The target is phosphinothricin N-acetyltransferase.

Target sequence: MDTGFATFEKVVPSFEVWDASHLAVGRLVAVNGETILGWAALSPVSSRCVYGGVAEVSVYIGQGNRGQGVGKMLMQQLIFESEKAGLWTLQSGIFPENEGSVELHLKMGFRFIGKRERVGKRDNVWKDNLLFERRSTVVGVD

Starting minibinder sequence: MIKVLNLSGFKSVEEIKLPDGKIRIIYNKETEDGIIKQYILDFKVFDDNSLELLRAYINIVDKGKIVKKSKKLQ

Predicted complex (target, then binder):
């Protein structure tokens, strides 16, 4: 019989595959000619395989380049690349004072999950973090 | 004209370890005239493998020497 046998059902993590995929997936720059205007990337949020399809978004728009649709263009492509790579959820943590990023994420279909109070510390200043999330409607829907 | 480039598709990628837990990733793309565009991204690397972009710029390389550097993204 199987007394004590259930402990051998260890899940072999696929985090190496996910880590390699994230390094190869979603590395984007927005350019105008020979000038980089912005950058976007995806990073893993957990080494646990049950969360292997979840990634965190990083988006940077140069200060003088805002208001030209750069953020939307980067996010549209990032979402496309994420779904092509099998990611089913994107997350972002945004400082509340970054109103432009908040507006961009909402425009791109992220929903506000909640405010994490004083979870970060930068230069001896406690920082709140607004958590946003987008669940793909095409990946992992079965 | 603004466009988005997928750096993951570049065939030539160099990684250089910099001081103080930083890395430089260089994506090389050869254009039609044998000119190489280098897309340079410097990151700080954290223990959870997350990255923070420190600077980004483009070098134009002709016949092995840099002939132009773009304005750096801050």
């Amino acid at each position: 019989m199987d007394t004590g046998f259930a402990t051998f059902e260890k899940v072999v993590p696929s985090f190496e595959v996910w880590d390699a995929s994230h390094l190869a997936v979603g590395r984007l720059v927005a350019v105008n000619g020979e000038t980089i205007l912005g950058w976007a990337a995806l990073s893993p949020v957990s080494s646990r395989c049950v969360y292997g399809g979840v990634a965190e978004v990083s988006v940077y728009i140069g200060q003088g380049n805002r208001g030209q649709g750069v953020g939307k263009m980067l996010m549209q492509q990032l979402i496309f690349e994420s779904e092509k790579a099998g990611l089913w959820t994107l997350q972002s943590g945004i400082f509340p004072e970054n109103e432009g990023s908040v507006e961009l994420h909402l425009k791109m279909g992220f929903r506000f999950i909640g405010k994490r109070e004083r979870v970060g510390k930068r230069d001896n200043v406690w920082k709140d973090n607004l958590l946003f999330e987008r669940r793909s409607t095409v990946v992992g829907v079965d | 004209m603004i466009k988005v480039l997928n750096l993951s598709g570049f065939k030539s990628v160099e990684e250089i370890k910099l001081p103080d837990g930083k890395i430089r990733i260089i994506y090389n793309k050869e254009t039609e005239d044998g000119i190489i565009k280098q897309y340079i991204l410097d990151f700080k690397v954290f223990d959870d493998n997350s990255l923070e972009l420190l600077r980004a710029y483009i070098n134009i390389v002709d016949k092995g020497k840099i002939v132009k550097k773009s304005k750096k993204l801050q």

Every structure and binding effect described here was computed, not measured.

Round 1 made three changes to the binder: L5M, L51A and L73F. Leu5 paired its backbone with target Val29 and rested against Val29 and Val31, Leu51 had no lasting contact, and Leu73, in the tail, lay on target Leu37, Gly38 and Gly62. Think of the trio as neutral for predicted binding, so the starting design remained the parent sequence. Met5 kept the backbone pairing but lost side-chain contact with target Val29, while Ala51 met target Trp18 and Phe73 added target Ile36. Small gains and losses may have cancelled.

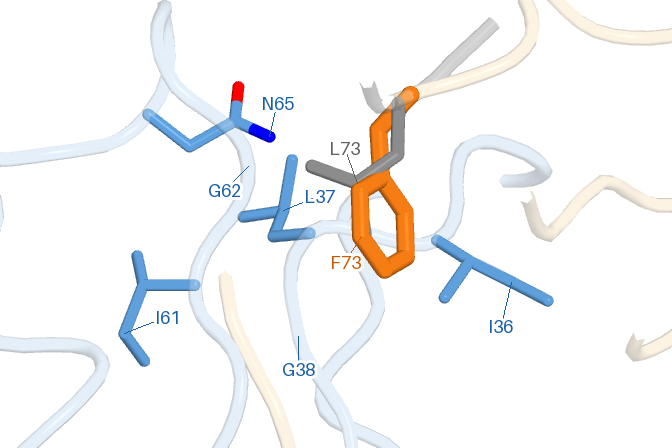
L73F beside target Ile36, Leu37, Gly38 and Gly62, with the old side chain gray, the new one orange and target residues blue. Throughout, dashed lines are the polar contacts of just the one model drawn; a bond that most other predictions lack is treated as absent in the text.

Round 2 tried L7I, S8E and Y57F. In the loop after the binder's first strand, Leu7 paired its backbone with target Arg27 and Ser8 hydrogen-bonded to the backbone of target Ala24. Tyr57, on the fifth strand, grazed target Ile36. Grafting these changes onto the parent sequence greatly loosened its predicted grip. No reliable binding arrangement emerged. A side chain branched near the backbone, or a long acidic one, may have upset the loop, though no single change can be blamed.

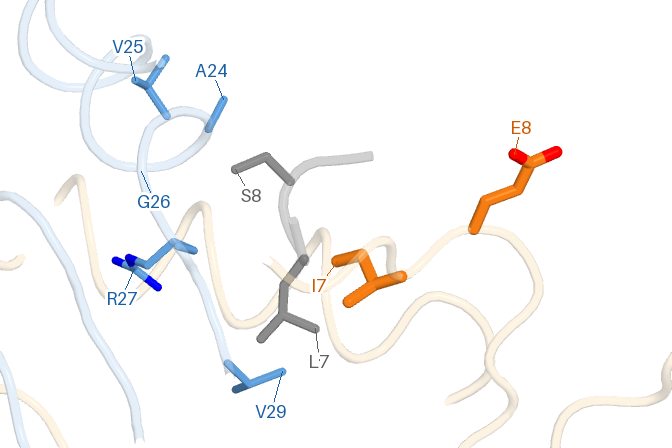
S8E and L7I, overlaid on the parent's pose, near target Ala24, Gly26, Arg27 and Val29.

Round 3 tested F43S on the binder's fourth strand, where Phe43 leaned on target Trp39. By prediction, the variant should bind less tightly than the parent sequence. It could not be placed on the target with confidence. Serine is small and polar, so it probably could not cover the tryptophan as the phenyl ring had.

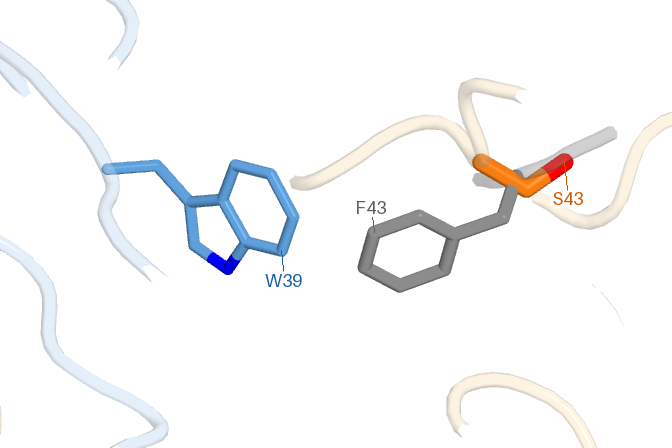
F43S, overlaid on the parent's pose, beside target Trp39.

Round 4 made L53F on the binder's fifth strand, where Leu53 touched target Trp39 and Tyr60. In this variant, predicted recognition of the target was greatly improved, and it became the parent sequence. Phe53 kept the same partners, and binder Phe43 now also reached target Trp18. The broader, flatter side chain probably filled this aromatic patch better and may have helped seat the neighbouring strand.

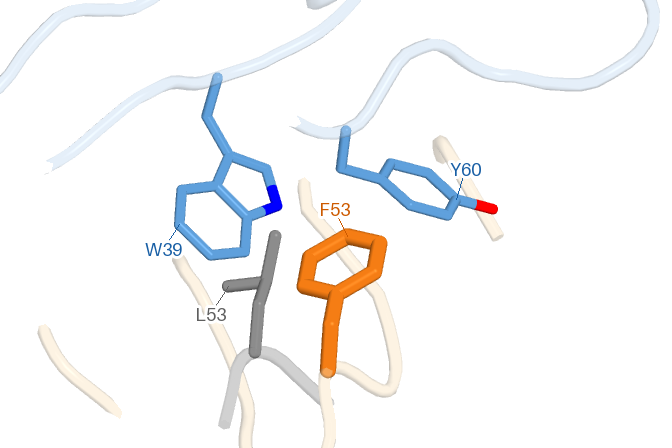
L53F with target Trp39 and Tyr60.

Round 5 combined V45L, I60Y and L73V. Binder Val45 brushed target Val17, Ile60 rested on target Glu34, and Leu73 now covered target Ile36, Leu37, Gly38 and Tyr60. Think of this set as a large downgrade to predicted binding. Leu45 found no steady partner, Tyr60 stayed on target Glu34, and Val73 reached only target Ile36 and Gly62. The shorter tail side chain may have cost more than was gained from a new salt bridge between binder Glu52 and target Arg122.

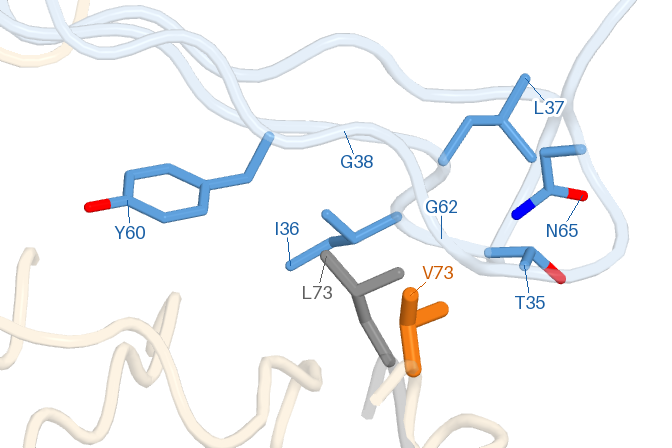
L73V among target Ile36, Leu37, Gly38, Tyr60 and Gly62.

Round 6 introduced Y27K on the binder's third strand, where Tyr27 only skimmed target Trp18 and Arg27. Grafting it onto the parent sequence sharply weakened the modelled grip. Lys27 put a positive charge near target Arg27, and binder Ser8 lost its hydrogen bond to that arginine's backbone. Repulsion likely contributed, and so may the loss of tyrosine itself.

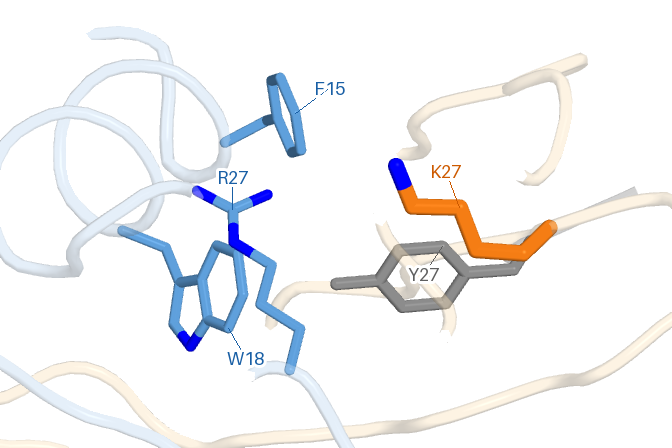
Y27K near target Phe15, Trp18 and Arg27.

Round 7 brought L5W, A56M and I58N. Binder Leu5 lay over target Val29 and Val31, while on the fifth strand Ala56 touched target Ile36 and Ile58 touched target Glu34 and Ile36. The variant was expected to bind far less tightly than the parent sequence. Its position on the target was uncertain. The larger tryptophan and methionine may have crowded the interface, or asparagine may have spoiled a nonpolar contact.

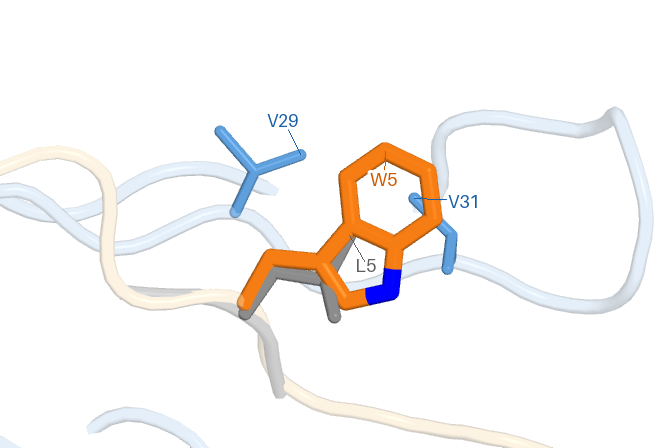
L5W with target Val29 and Val31.

Round 8 tried V4R, S8K and K37V. Binder Val4 nestled among target Leu28, Met73, Leu74 and Gln77, Ser8 bonded to the target backbone at Ala24, Gly26 and Arg27, and Lys37 grazed target Glu34. Computed recognition was much poorer than in the parent sequence. No dependable complex formed in the model. Plausibly, arginine was too long and charged for a mostly greasy pocket, and lysine could not reproduce serine's short-range hydrogen bonds.

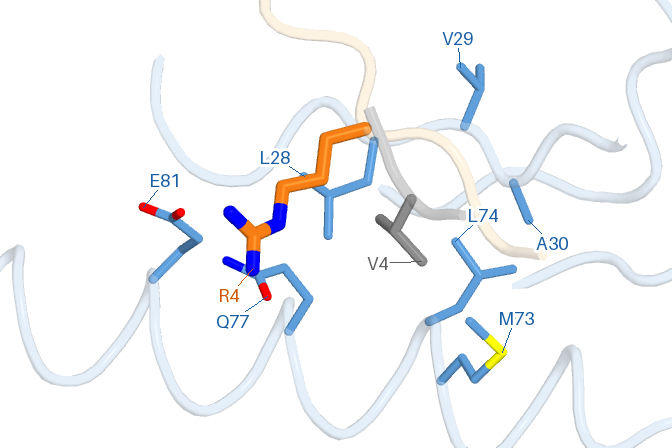
V4R, overlaid on the parent's pose, among target Leu28, Met73, Leu74 and Gln77.

Round 9 grouped L5F, K37L and L51Q. Binder Leu5 sat on target Val29 and Val31, Lys37 was at the fringe of target Glu34, and Leu51 now lay against target Trp18. Think of these changes as a steep downgrade to modelled binding. Phe5 kept its backbone pairing but lost packing on target Val29, Leu37 had no regular partner, and Gln51 hydrogen-bonded to target Trp18. Methionine had lost the same Val29 contact in a neutral round, so ring bulk or the other changes seem likelier causes.

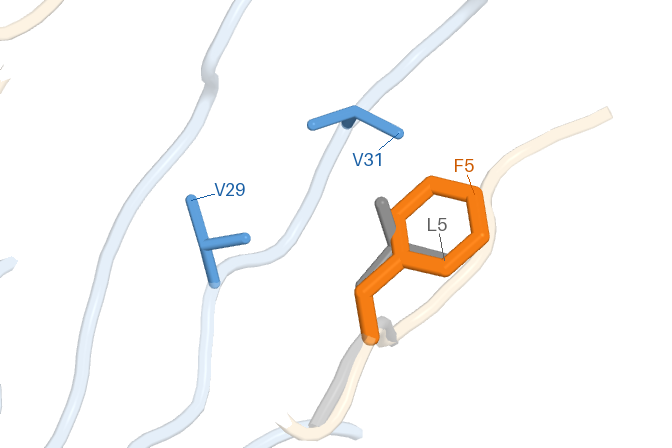
L5F beside target Val29 and Val31.

Round 10 tested I2L on the binder's first strand, where Ile2 contacted target Asn32, Leu37 and Met73. Grafting it onto the parent sequence loosened the predicted grip. Leu2 touched target Val70 and Met73 instead, and binder Ser8 and Ser70 lost hydrogen bonds to the target backbone at Arg27 and Glu34, respectively. Moving the side chain's branch point may have nudged this particular parent out of position, despite new contacts elsewhere.

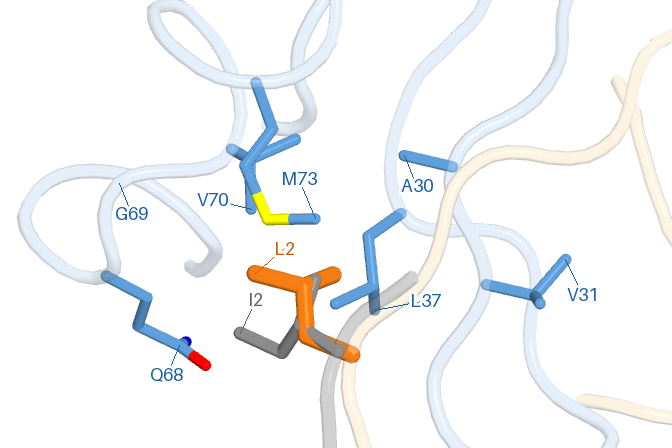
I2L near target Leu37, Val70 and Met73.

Round 11 made E15L, L41W and L51E. On the binder's second strand, Glu15 touched target Phe15 and bonded to the target backbone at Glu16 and Val17. Leu41 lay on target Trp39, and Leu51 on target Trp18. According to the prediction, this variant should bind much more weakly than the parent sequence. It settled into no convincing placement. Leucine cannot make glutamate's side-chain hydrogen bonds, which may have mattered, as may the bulk of Trp41 or the charge of Glu51.

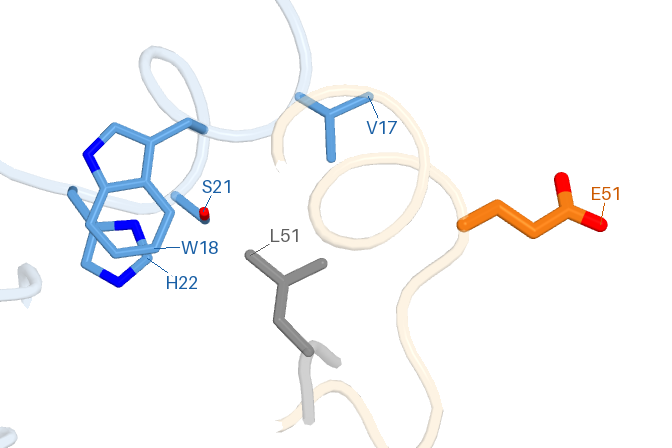
L51E, overlaid on the parent's pose, near target Val17, Trp18, Ser21 and His22.

Round 12 combined K3E, L41F and F46H. Binder Lys3 paired with and leaned on target Val31, Leu41 touched target Trp39, and Phe46 brushed target Arg122 and Asp123. Predicted recognition improved, and all three changes joined L53F in the parent sequence. Glu3 kept the old contacts and His46 made no lasting ones, but Phe41 spanned target Val29 and Trp39, and binder Leu51 gained target Val17. Fuller packing by Phe41 is a reasonable explanation, although that change was never tested alone.

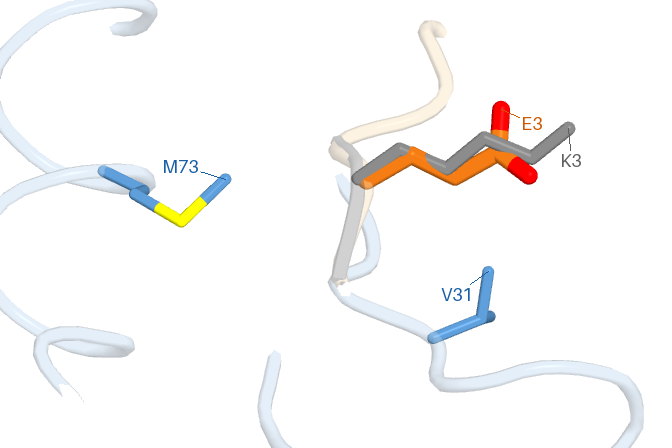
K3E with target Val31 and Met73.

Round 13 tried Y27F, where binder Tyr27 lightly touched target Phe15, Trp18 and Arg27. Think of it as a major downgrade to predicted binding. Phe27 settled against target Phe15, binder Glu15 shifted its hydrogen bonds from target Glu16 and Val17 to Ser14 and Phe15, and binder Ser8 lost its bond to target Arg27. Lysine at position 27 had cost that same Ser8 bond, which suggests that the tyrosine hydroxyl helped keep this region aligned.

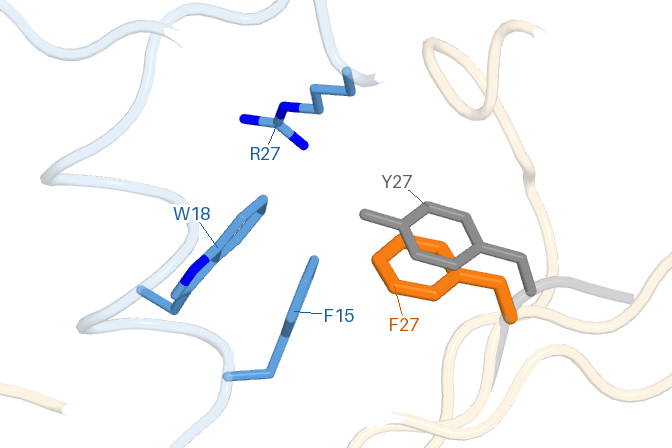
Y27F beside target Phe15, Trp18 and Arg27.

Round 14 applied I2L to the updated parent sequence, whose Ile2 touched target Asn32, Leu37, Val70 and Met73. Grafting it in left the computed grip about the same. Leu2 again contacted only target Val70 and Met73, while binder Leu73 gained target Ile36. No hydrogen bonds were lost elsewhere this time, which may explain why the same change fared differently in round 10.

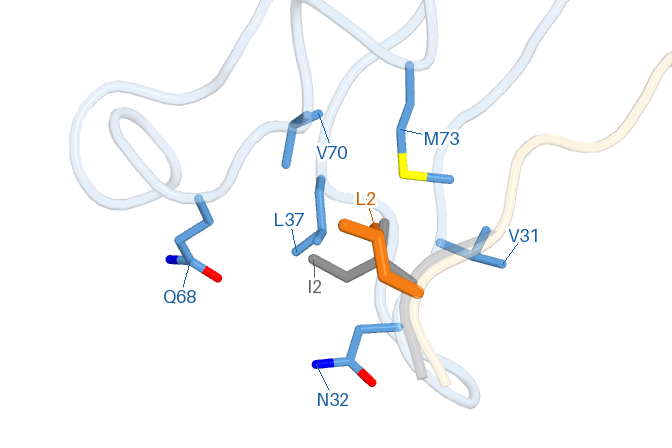
I2L among target Asn32, Leu37, Val70 and Met73.

Round 15 brought I58V, K68T and L73K. Binder Ile58 lay on target Glu34 and Ile36, Lys68 formed a salt bridge with target Glu34, and Leu73 covered target Leu37, Gly38 and Tyr60. The variant was predicted to bind far less tightly than the parent sequence. Val58 kept its partners, but neither Thr68 nor Lys73 held on to the target. Losing the salt bridge and the tail's nonpolar contact together probably accounted for the drop.

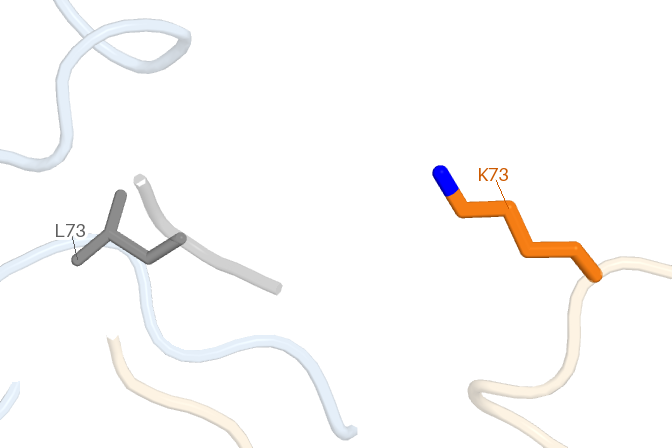
L73K, with the parent binder overlaid on the variant's pose and no target residue near enough to draw.

Round 16 tested M1L, I2F and S70N. The backbone of binder Met1 bonded to target Asn32, Ile2 touched target Asn32, Leu37, Val70 and Met73, and Ser70 skimmed target Glu34 and Thr35. Modelled recognition was far poorer than in the parent sequence. Leu1 only grazed target Asn32, though Phe2 added target Gly69 and Asn70 bonded to the backbone of target Glu34. Farther away, binder Glu15 lost its bonds to target Glu16 and Val17. The local contacts do not readily explain the result, but the bulkier Phe2 may have tilted the binder.

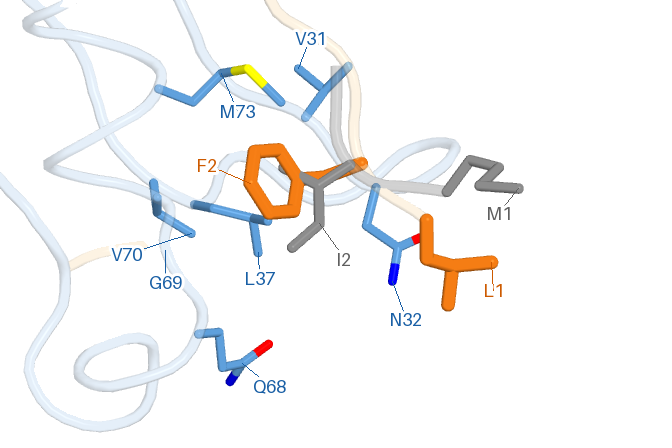
I2F and M1L near target Asn32, Leu37, Gly69, Val70 and Met73.

The best design overall came from round 12. It carried K3E, L41F, F46H and L53F, and was predicted to bind far better than the start.

Final sequence: MIEVLNLSGFKSVEEIKLPDGKIRIIYNKETEDGIIKQYIFDFKVHDDNSLEFLRAYINIVDKGKIVKKSKKLQ

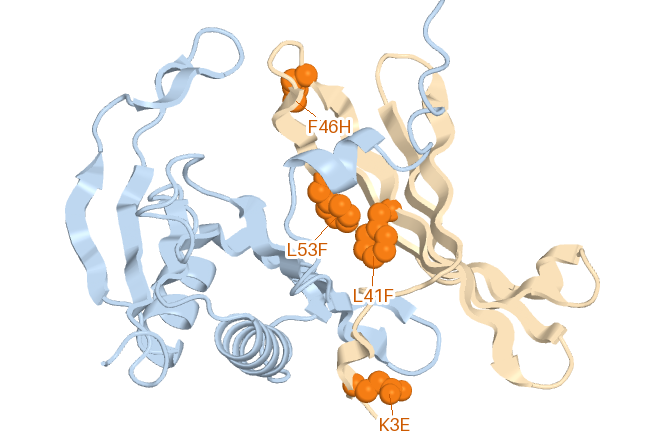
The whole final complex, with the target pale blue, the binder pale orange and the side chains changed by K3E, L41F, F46H and L53F as orange spheres.

The predictions favor a binder that lays aromatic rings over target Trp18, Trp39 and Tyr60. Binder Phe53 had the clearest support, followed by Phe43, while Phe41 was part of a successful combination. They also favor keeping binder Tyr27, since both lysine and phenylalanine were costly there despite its faint contacts.

Along the target's strand, the favored design pairs the backbone of binder positions 3, 5 and 7 with target Val31, Val29 and Arg27, and keeps modest aliphatic side chains at binder positions 2, 4, 5 and 7. It retains binder Ser8 and Glu15 for hydrogen bonds to the target backbone, Lys68 opposite target Glu34, nonpolar residues at 51, 56 and 58, and a sizeable hydrophobic residue at 73.

The predictions argue against a small polar residue at binder position 43 and a positive charge beside target Arg27. More tentatively, because these changes came in groups, they discourage aromatic rings at binder positions 2 and 5, charges at 4 and 8, polar residues at 51, and a short or charged side chain at 73.